# Design review: a minibinder against glutathione S-transferase GST-6.0

The target is GST-6.0, a bacterial glutathione S-transferase.

Target sequence: MTSSTKTKSDVTLWGAGTARTLRPIWVAEELGLDYTLNAIGPRTGETQTDAFTALTRKQKIPFMQAGAVSLSESLAICRYLQQAFTDGGLAVSHMPHDRAKEDEWCCYIYGELDETSLYVMRRHYDLTDIYGDAPEAVTVCRAYLQRQFAVIDAHLAVRETLLDIGFGLADIMLVSCLDWAVFYGEELPKNIQAYKKRHAARPAFKKAMQINYANLPEVLDGTA

Starting 64-residue binder: SLLDLLKEYMPGVPKSDLEEIAKVADDEGEAEAAKFIHRRFPDRKVIRRLATIVMYYHYNYGKN

Predicted structure:
């Protein structure tokens, strides 16, 4: 009944079951989009098929098609959706200084939390049976992650969202990394804890988490 | 319940350990349960599966 309030779109997403696939699903839910999801997993062989390789030679999820637009990279997909569906509830600004601050946060989060810290930990702490053990690297990555959390915690001491324009793309990126860090047993400083709890209570987040992790046996076997 | 889910997917883990995980999650939340799991168990595969179940339960059935 209330589903008639969804915004029609030609958006198709591929990928579910990881912190990175959560991002476009969550954005699509925040925007109230009527989208198609092909919930393929990262370690199920599904990204290795000829059909998926024809869509993207990177063979990585998440992936998006919307009309003539095809995109890989979770941040790029989320930015496209944010900009294409501005009537939704995700904050966006056309002012250069707002966009610059958003870019600064997104680059910082992606480069320093997602890739440099959490993904190294995924390979060498979480998935050592595939990528090998690297305890010194893991130790350095944990310490680095915690130094960044201290910086972010101070920023959030008087703020509910990363940017003054409201809940937006940078918050999607940060919360997904915080959930990933919690999954690895990392301690969160107090302002970050309150921030994560606040945004994890969002109905779109809850729905996106249910969608992203809908099949527990497959998630457990895929070690998402 | 979280305990029921843990028993279903992790029958090789001692019941007392699963009960303690469920109690920490109920009393302190999923983040504290995840920390407990990473400290308590030496096997990375066991840690991964237990933490996955805890986080899954929290987001699908858990209290806000």

The largely helical target site combines nonpolar residues, including Val182, Phe183, Leu216 and Leu220, with acidic ones such as Asp126, Asp129, Asp179 and Glu187. Below, residues numbered up to 64 are the binder's, and higher numbers are the target's.

Every structure and binding outcome here is a computational prediction, not a measurement. Each variant is compared with the working design, the best so far, and its mutations carry forward only where stated.

## p.Glu30Asp/p.Lys35Ile

In binder helix 3, Glu30 grazes Lys196, while Lys35 rests on Gly185 and forms a salt bridge with Glu187. The variant ranks worse. Asp30 has no stable partner, and Ile35 preserves packing without the charge pair. That loss may matter, although Arg39 now pairs with Glu187.

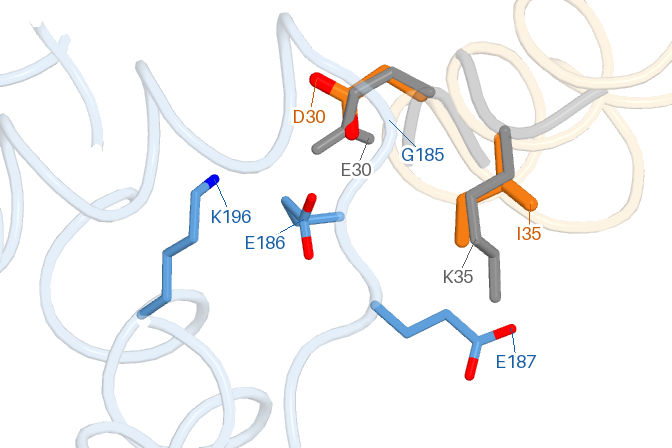
Mutations p.Glu30Asp/p.Lys35Ile near Gly185, Glu187 and Lys196, with old side chains gray, new ones orange and target residues blue. Dashes in these pictures mark polar contacts in a single prediction; the description keeps to bonds found in a majority of the models.

## p.Arg48Gly/p.Tyr59Trp

In helix 4, Arg48 pairs with Asp126 and Asp129, and Tyr59 hydrogen-bonds to Asp179 and Lys196 while lying against Phe205 and Met209. This pair underperforms in silico. Gly48 makes almost no contact, and Trp59 meets Met209 and Tyr213 without hydrogen bonds. Either loss could be responsible.

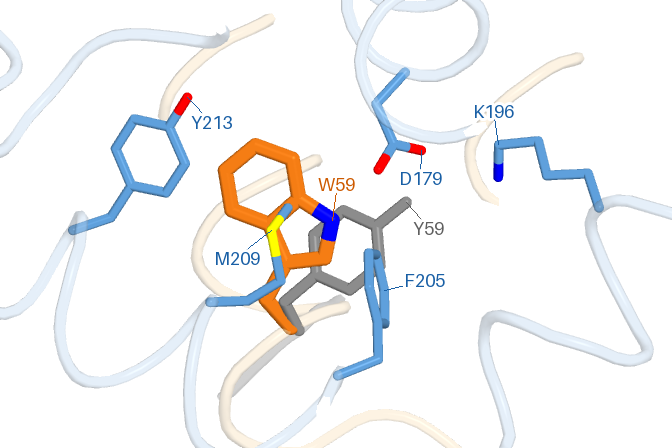
Mutation p.Tyr59Trp among target Asp179, Lys196, Met209 and Tyr213.

## p.Arg48Lys/p.Tyr59Asp

The same two residues change, one facing Asp126 and Asp129, the other Asp179 and Lys196. Binding is predicted to weaken. Lys48 keeps only the Asp126 salt bridge, and Asp59 puts a negative charge beside Asp179, probably adding repulsion to the loss of the ring.

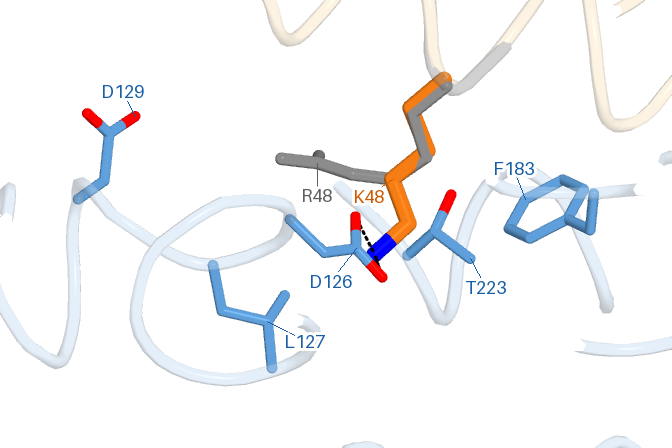
Mutation p.Arg48Lys beside target Asp126, Leu127 and Asp129.

## p.His38Met/p.Arg49Leu

His38, in helix 3, hydrogen-bonds to Tyr125 and the backbone of Phe183 and Tyr184; Arg49, in helix 4, leans on Leu220. The variant ranks far worse. Met38 touches both tyrosines without hydrogen bonds, Leu49 disengages, and the binder shifts. The histidine's bonds may help set its orientation.

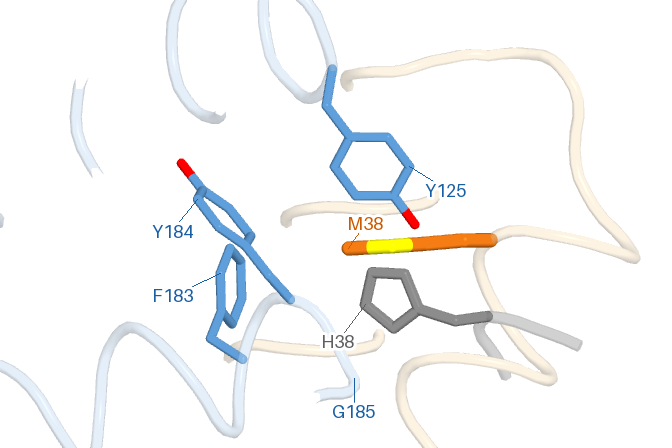
Mutation p.His38Met with target Tyr125, Phe183 and Tyr184.

## p.Ala34Ile/p.Thr52Ser

Ala34 in helix 3 scarcely reaches Val182 and Gly185, and Thr52 in helix 4 sits against Leu220. The variant outperforms the start in silico and becomes the working design. Ile34 contacts Val182 and Phe183, while Ser52 stays on Leu220. Added nonpolar packing may help, but neither mutation is tested alone.

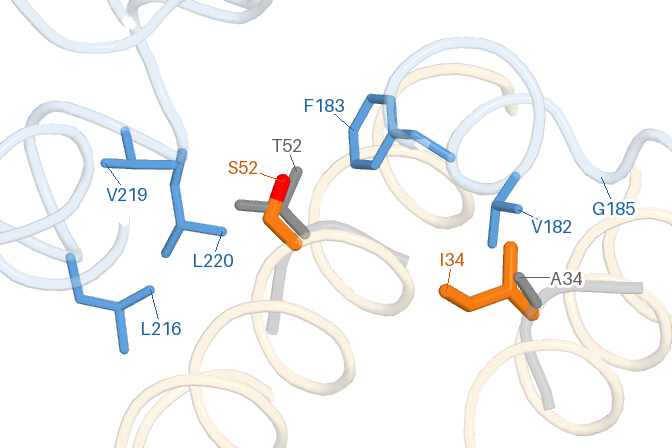
Mutations p.Ala34Ile/p.Thr52Ser near target Val182, Phe183 and Leu220.

## p.Ser52Thr/p.Tyr56Arg

Along helix 4, Ser52 touches Leu220 and Tyr56 touches Leu216. The ranking is essentially unchanged. Both contacts survive, and Arg56 also reaches Tyr213, suggesting some tolerance at these positions.

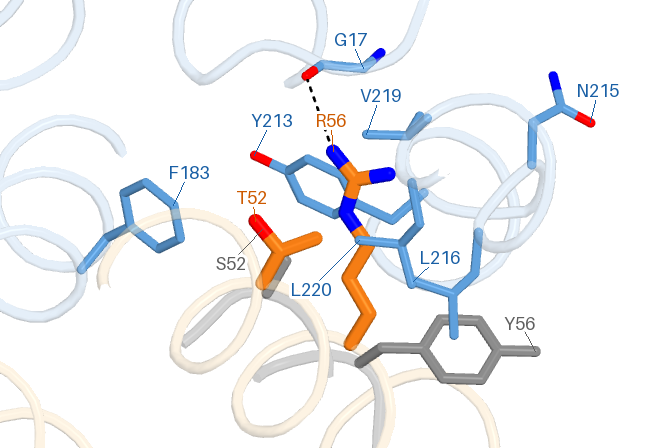
Mutations p.Ser52Thr/p.Tyr56Arg with target Tyr213, Leu216 and Leu220.

## p.His38Phe/p.Arg44Gln

His38 bonds to Tyr125 and the backbone of Phe183 and Gly185, while Arg44 in helix 4 bonds to Tyr125's backbone. The result is inferior by the score. Gln44 keeps its predecessor's contacts, whereas Phe38 keeps only the packing, which points to the histidine's polar ring as the likelier loss.

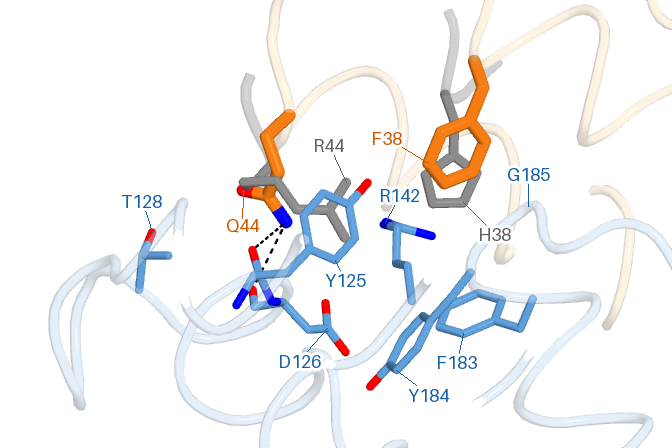
Mutations p.His38Phe/p.Arg44Gln near target Tyr125, Phe183 and Gly185.

## p.Lys45Glu/p.Ala51Leu/p.Tyr56Phe

On helix 4, Lys45 brushes Asp129, Ala51 meets Phe183, and Tyr56 meets Leu216. Together the mutations are predicted to impair binding severely. Glu45 bonds to Thr223 but lies near acidic Asp129, Leu51 remains on Phe183, and Phe56 adds Ala214. Repulsion at 45 and crowding at 51 are both plausible causes.

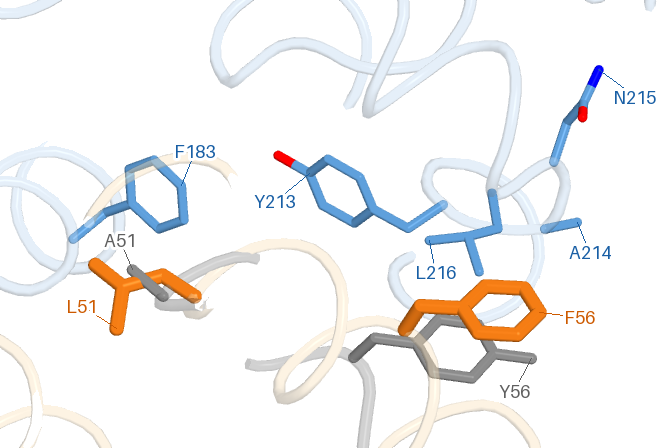
Mutations p.Ala51Leu/p.Tyr56Phe beside target Phe183, Ala214 and Leu216.

## p.Tyr9Val/p.Arg48Phe

Tyr9 in helix 1 rests on Leu216; Arg48 pairs with Asp126 and touches Phe183 and Thr223. The variant ranks about level. Val9 makes little contact, but Phe48 lies against Tyr125, Asp126, Phe183 and Tyr184, so aromatic packing may offset the lost salt bridge.

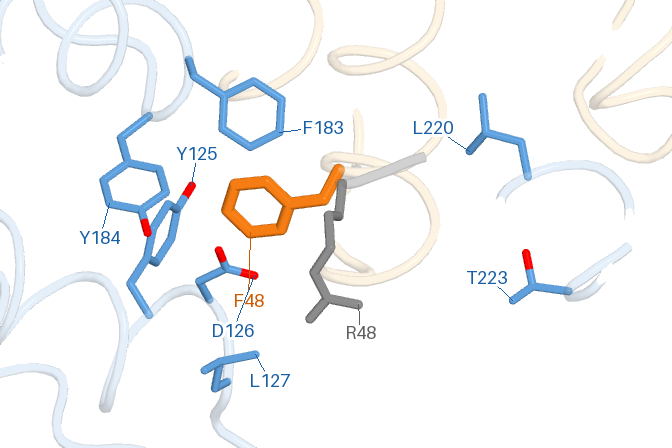
Mutation p.Arg48Phe among target Tyr125, Asp126, Phe183 and Tyr184.

## p.Arg48Lys/p.Asn64His

Arg48 engages both the side chain and backbone of Asp126, and terminal Asn64 skims Lys206. This combination underperforms in silico. His64 settles against Lys206. Lys48 retains the salt bridge but loses the backbone bond, Phe183 and Thr223, suggesting that charge alone cannot replace arginine's broad, flat tip.

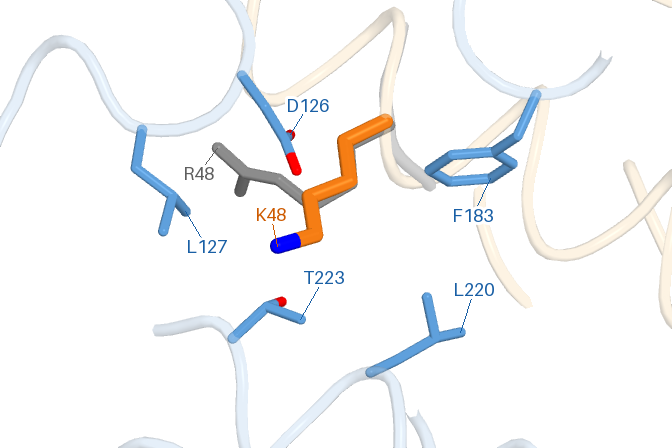
Mutation p.Arg48Lys with target Asp126, Phe183 and Thr223.

## p.Tyr9Leu/p.Lys35Gln/p.Met55Phe

Tyr9 contacts Leu216, Lys35 pairs with Glu187, and Met55 in helix 4 lies on Phe183. Predicted binding hardly moves. Leu9 leaves Leu216 and Gln35 lacks the salt bridge, while Phe55 adds Met209 and Tyr213. Gains and losses may cancel.

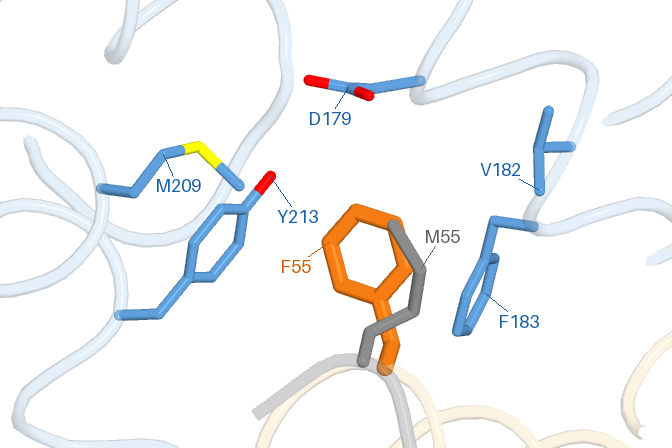
Mutation p.Met55Phe near target Phe183, Met209 and Tyr213.

## p.Glu30Tyr/p.Asn60Phe

Glu30 has no lasting contact, and Asn60, late in helix 4, only grazes Gln210. The variant is predicted to bind more tightly, and both mutations carry forward. Tyr30 covers Val182 and hydrogen-bonds to Lys196; Phe60 rests on Gln210 and Tyr213. The rings probably extend the interface, though their shares are unknown.

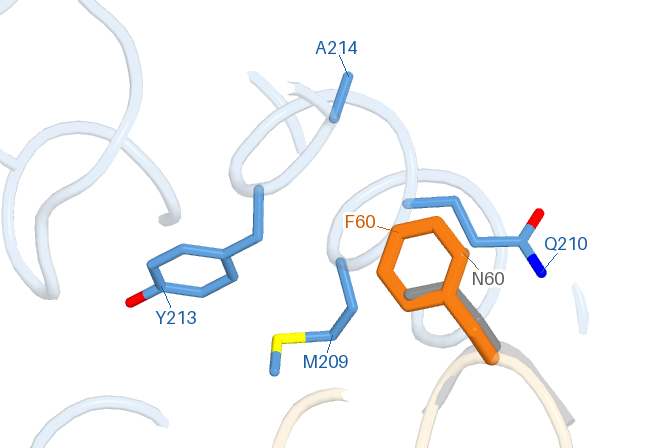
Mutation p.Asn60Phe beside target Gln210 and Tyr213.

## p.Arg49Ile/p.Tyr56Phe

Arg49 touches Leu220 and pairs with Asp221, while Tyr56 sits on Leu216. The variant is comparable by the score. Ile49 largely withdraws, and Phe56 adds Pro217. Neither the salt bridge nor the tyrosine hydroxyl appears essential.

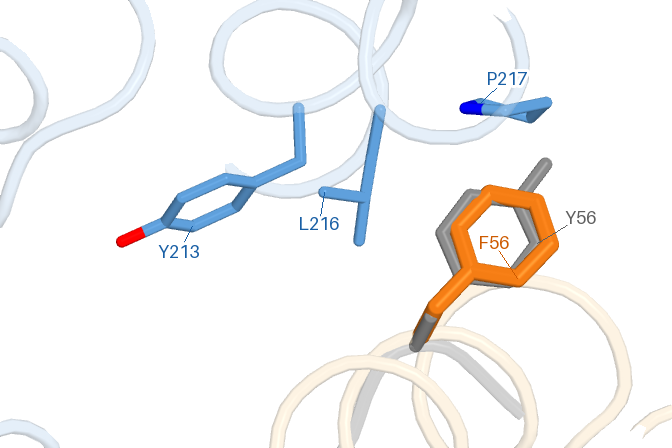
Mutation p.Tyr56Phe with target Tyr213, Leu216 and Pro217.

## p.Tyr30Glu/p.Ala31Val

Tyr30 engages Val182 and Lys196, and neighboring Ala31 just reaches Val182. The pair ranks worse. Val31 now contacts Val182, but Glu30 only brushes Lys196, so the valine seemingly cannot make up for the missing ring.

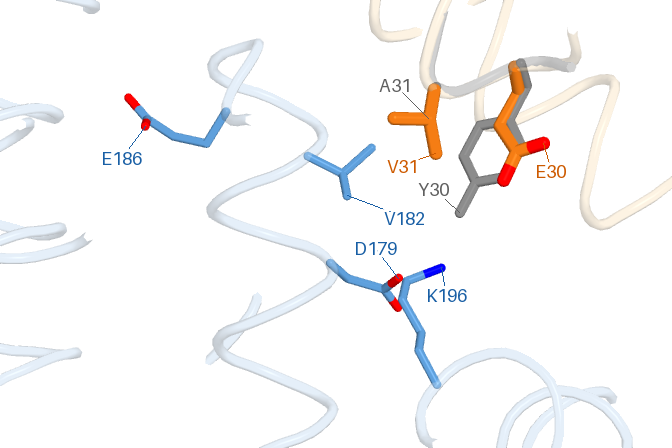
Mutations p.Tyr30Glu/p.Ala31Val near target Val182 and Lys196.

## p.Ile34Ala/p.Ile47Arg/p.Arg49Asn

Ile34 lies on Val182 and Phe183, Ile47 in helix 4 skims Tyr125, and Arg49 engages Leu220 and Asp221. Superior by the score, this variant becomes the working design. Ala34 gives up most of the packing, and Asn49 keeps only Leu220. Arg47 hydrogen-bonds to Tyr125's side chain and backbone, while Arg44 moves to Asp126 and Asp129. This polar network plausibly outweighs the losses, though no mutation is isolated.

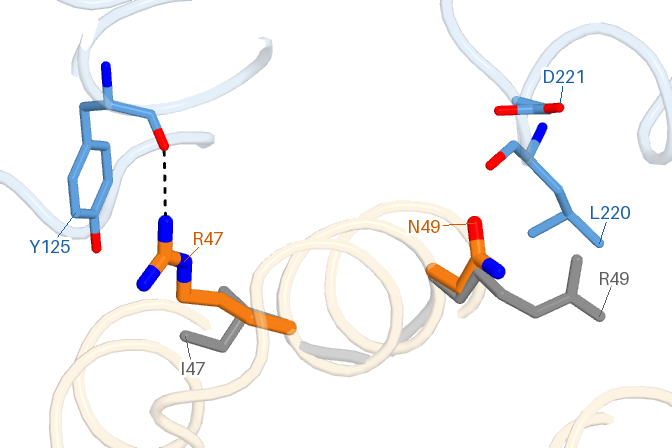
Mutations p.Ile47Arg/p.Arg49Asn with target Tyr125, Leu220 and Asp221.

## p.Leu5Lys/p.Arg44Lys

Leu5 in helix 1 contacts Leu216, and Arg44 spans Asp126 to Asp129, pairing with the latter. The ranking holds about steady. Lys5 disengages and Lys44 bonds to Thr128. Contacts gained by Arg48, Ser52 and Tyr56 may compensate.

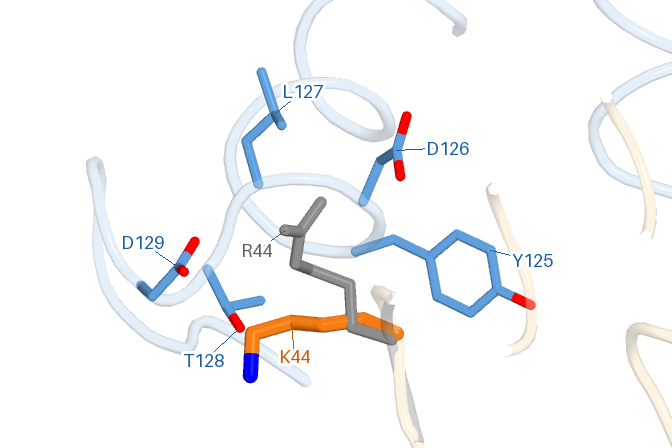
Mutation p.Arg44Lys beside target Asp126, Thr128 and Asp129.

## p.Ala34Glu/p.Ala51Val

Ala34 lightly touches Val182, Phe183 and Gly185, and Ala51 sits against Phe183. Predicted binding is much weaker. Glu34 and Val51 make similar contacts, which leaves the size of the drop unexplained. Charge beside a nonpolar patch, or a branched side chain in a tight helical position, could contribute.

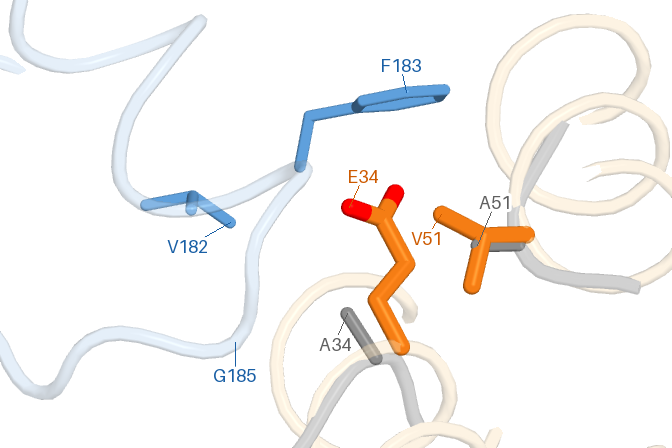
Mutations p.Ala34Glu/p.Ala51Val near target Val182, Phe183 and Gly185.

## The final design and what the target wants

The best design carries p.Glu30Tyr/p.Ile47Arg/p.Arg49Asn/p.Thr52Ser/p.Asn60Phe, with position 34 back to alanine. It ranks far better than the start, and its interface is confidently predicted.

Final sequence: SLLDLLKEYMPGVPKSDLEEIAKVADDEGYAEAAKFIHRRFPDRKVRRNLASIVMYYHYFYGKN

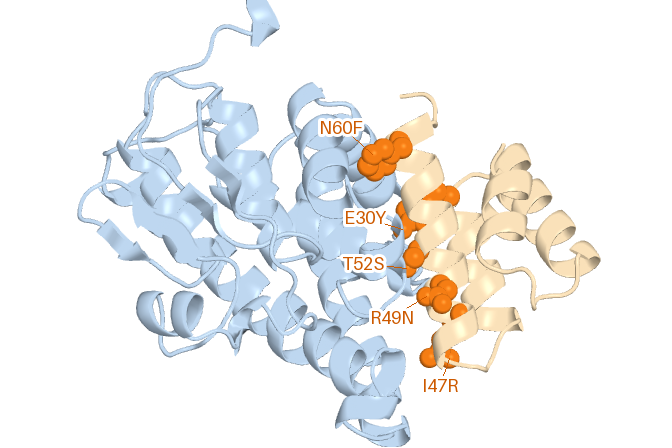
The final complex, with the target pale blue, the binder pale orange and side chains that differ from the start as orange spheres.

The predictions favor an interface carried by binder helices 3 and 4, although each preference is inferred from combined mutations. Rings that also hydrogen-bond suit two positions: His38 against Tyr125 and the backbone around Phe183, and Tyr59 against Asp179 and Lys196. Arginines at 44, 47 and 48 suit the target stretch from Tyr125 to Asp129, with lysine tolerated at 44 and phenylalanine at 48. Aromatic residues at 30 and 60 extend packing onto Val182 and Tyr213, while alanine is favored at 51, against Phe183. Positions 5, 9, 52 and 56 appear more forgiving.

The predictions disfavor replacing His38 or Tyr59, using lysine or glycine at 48, enlarging Ala51, and placing acidic side chains at 34, 45 or 59, where they face nonpolar or acidic target surface.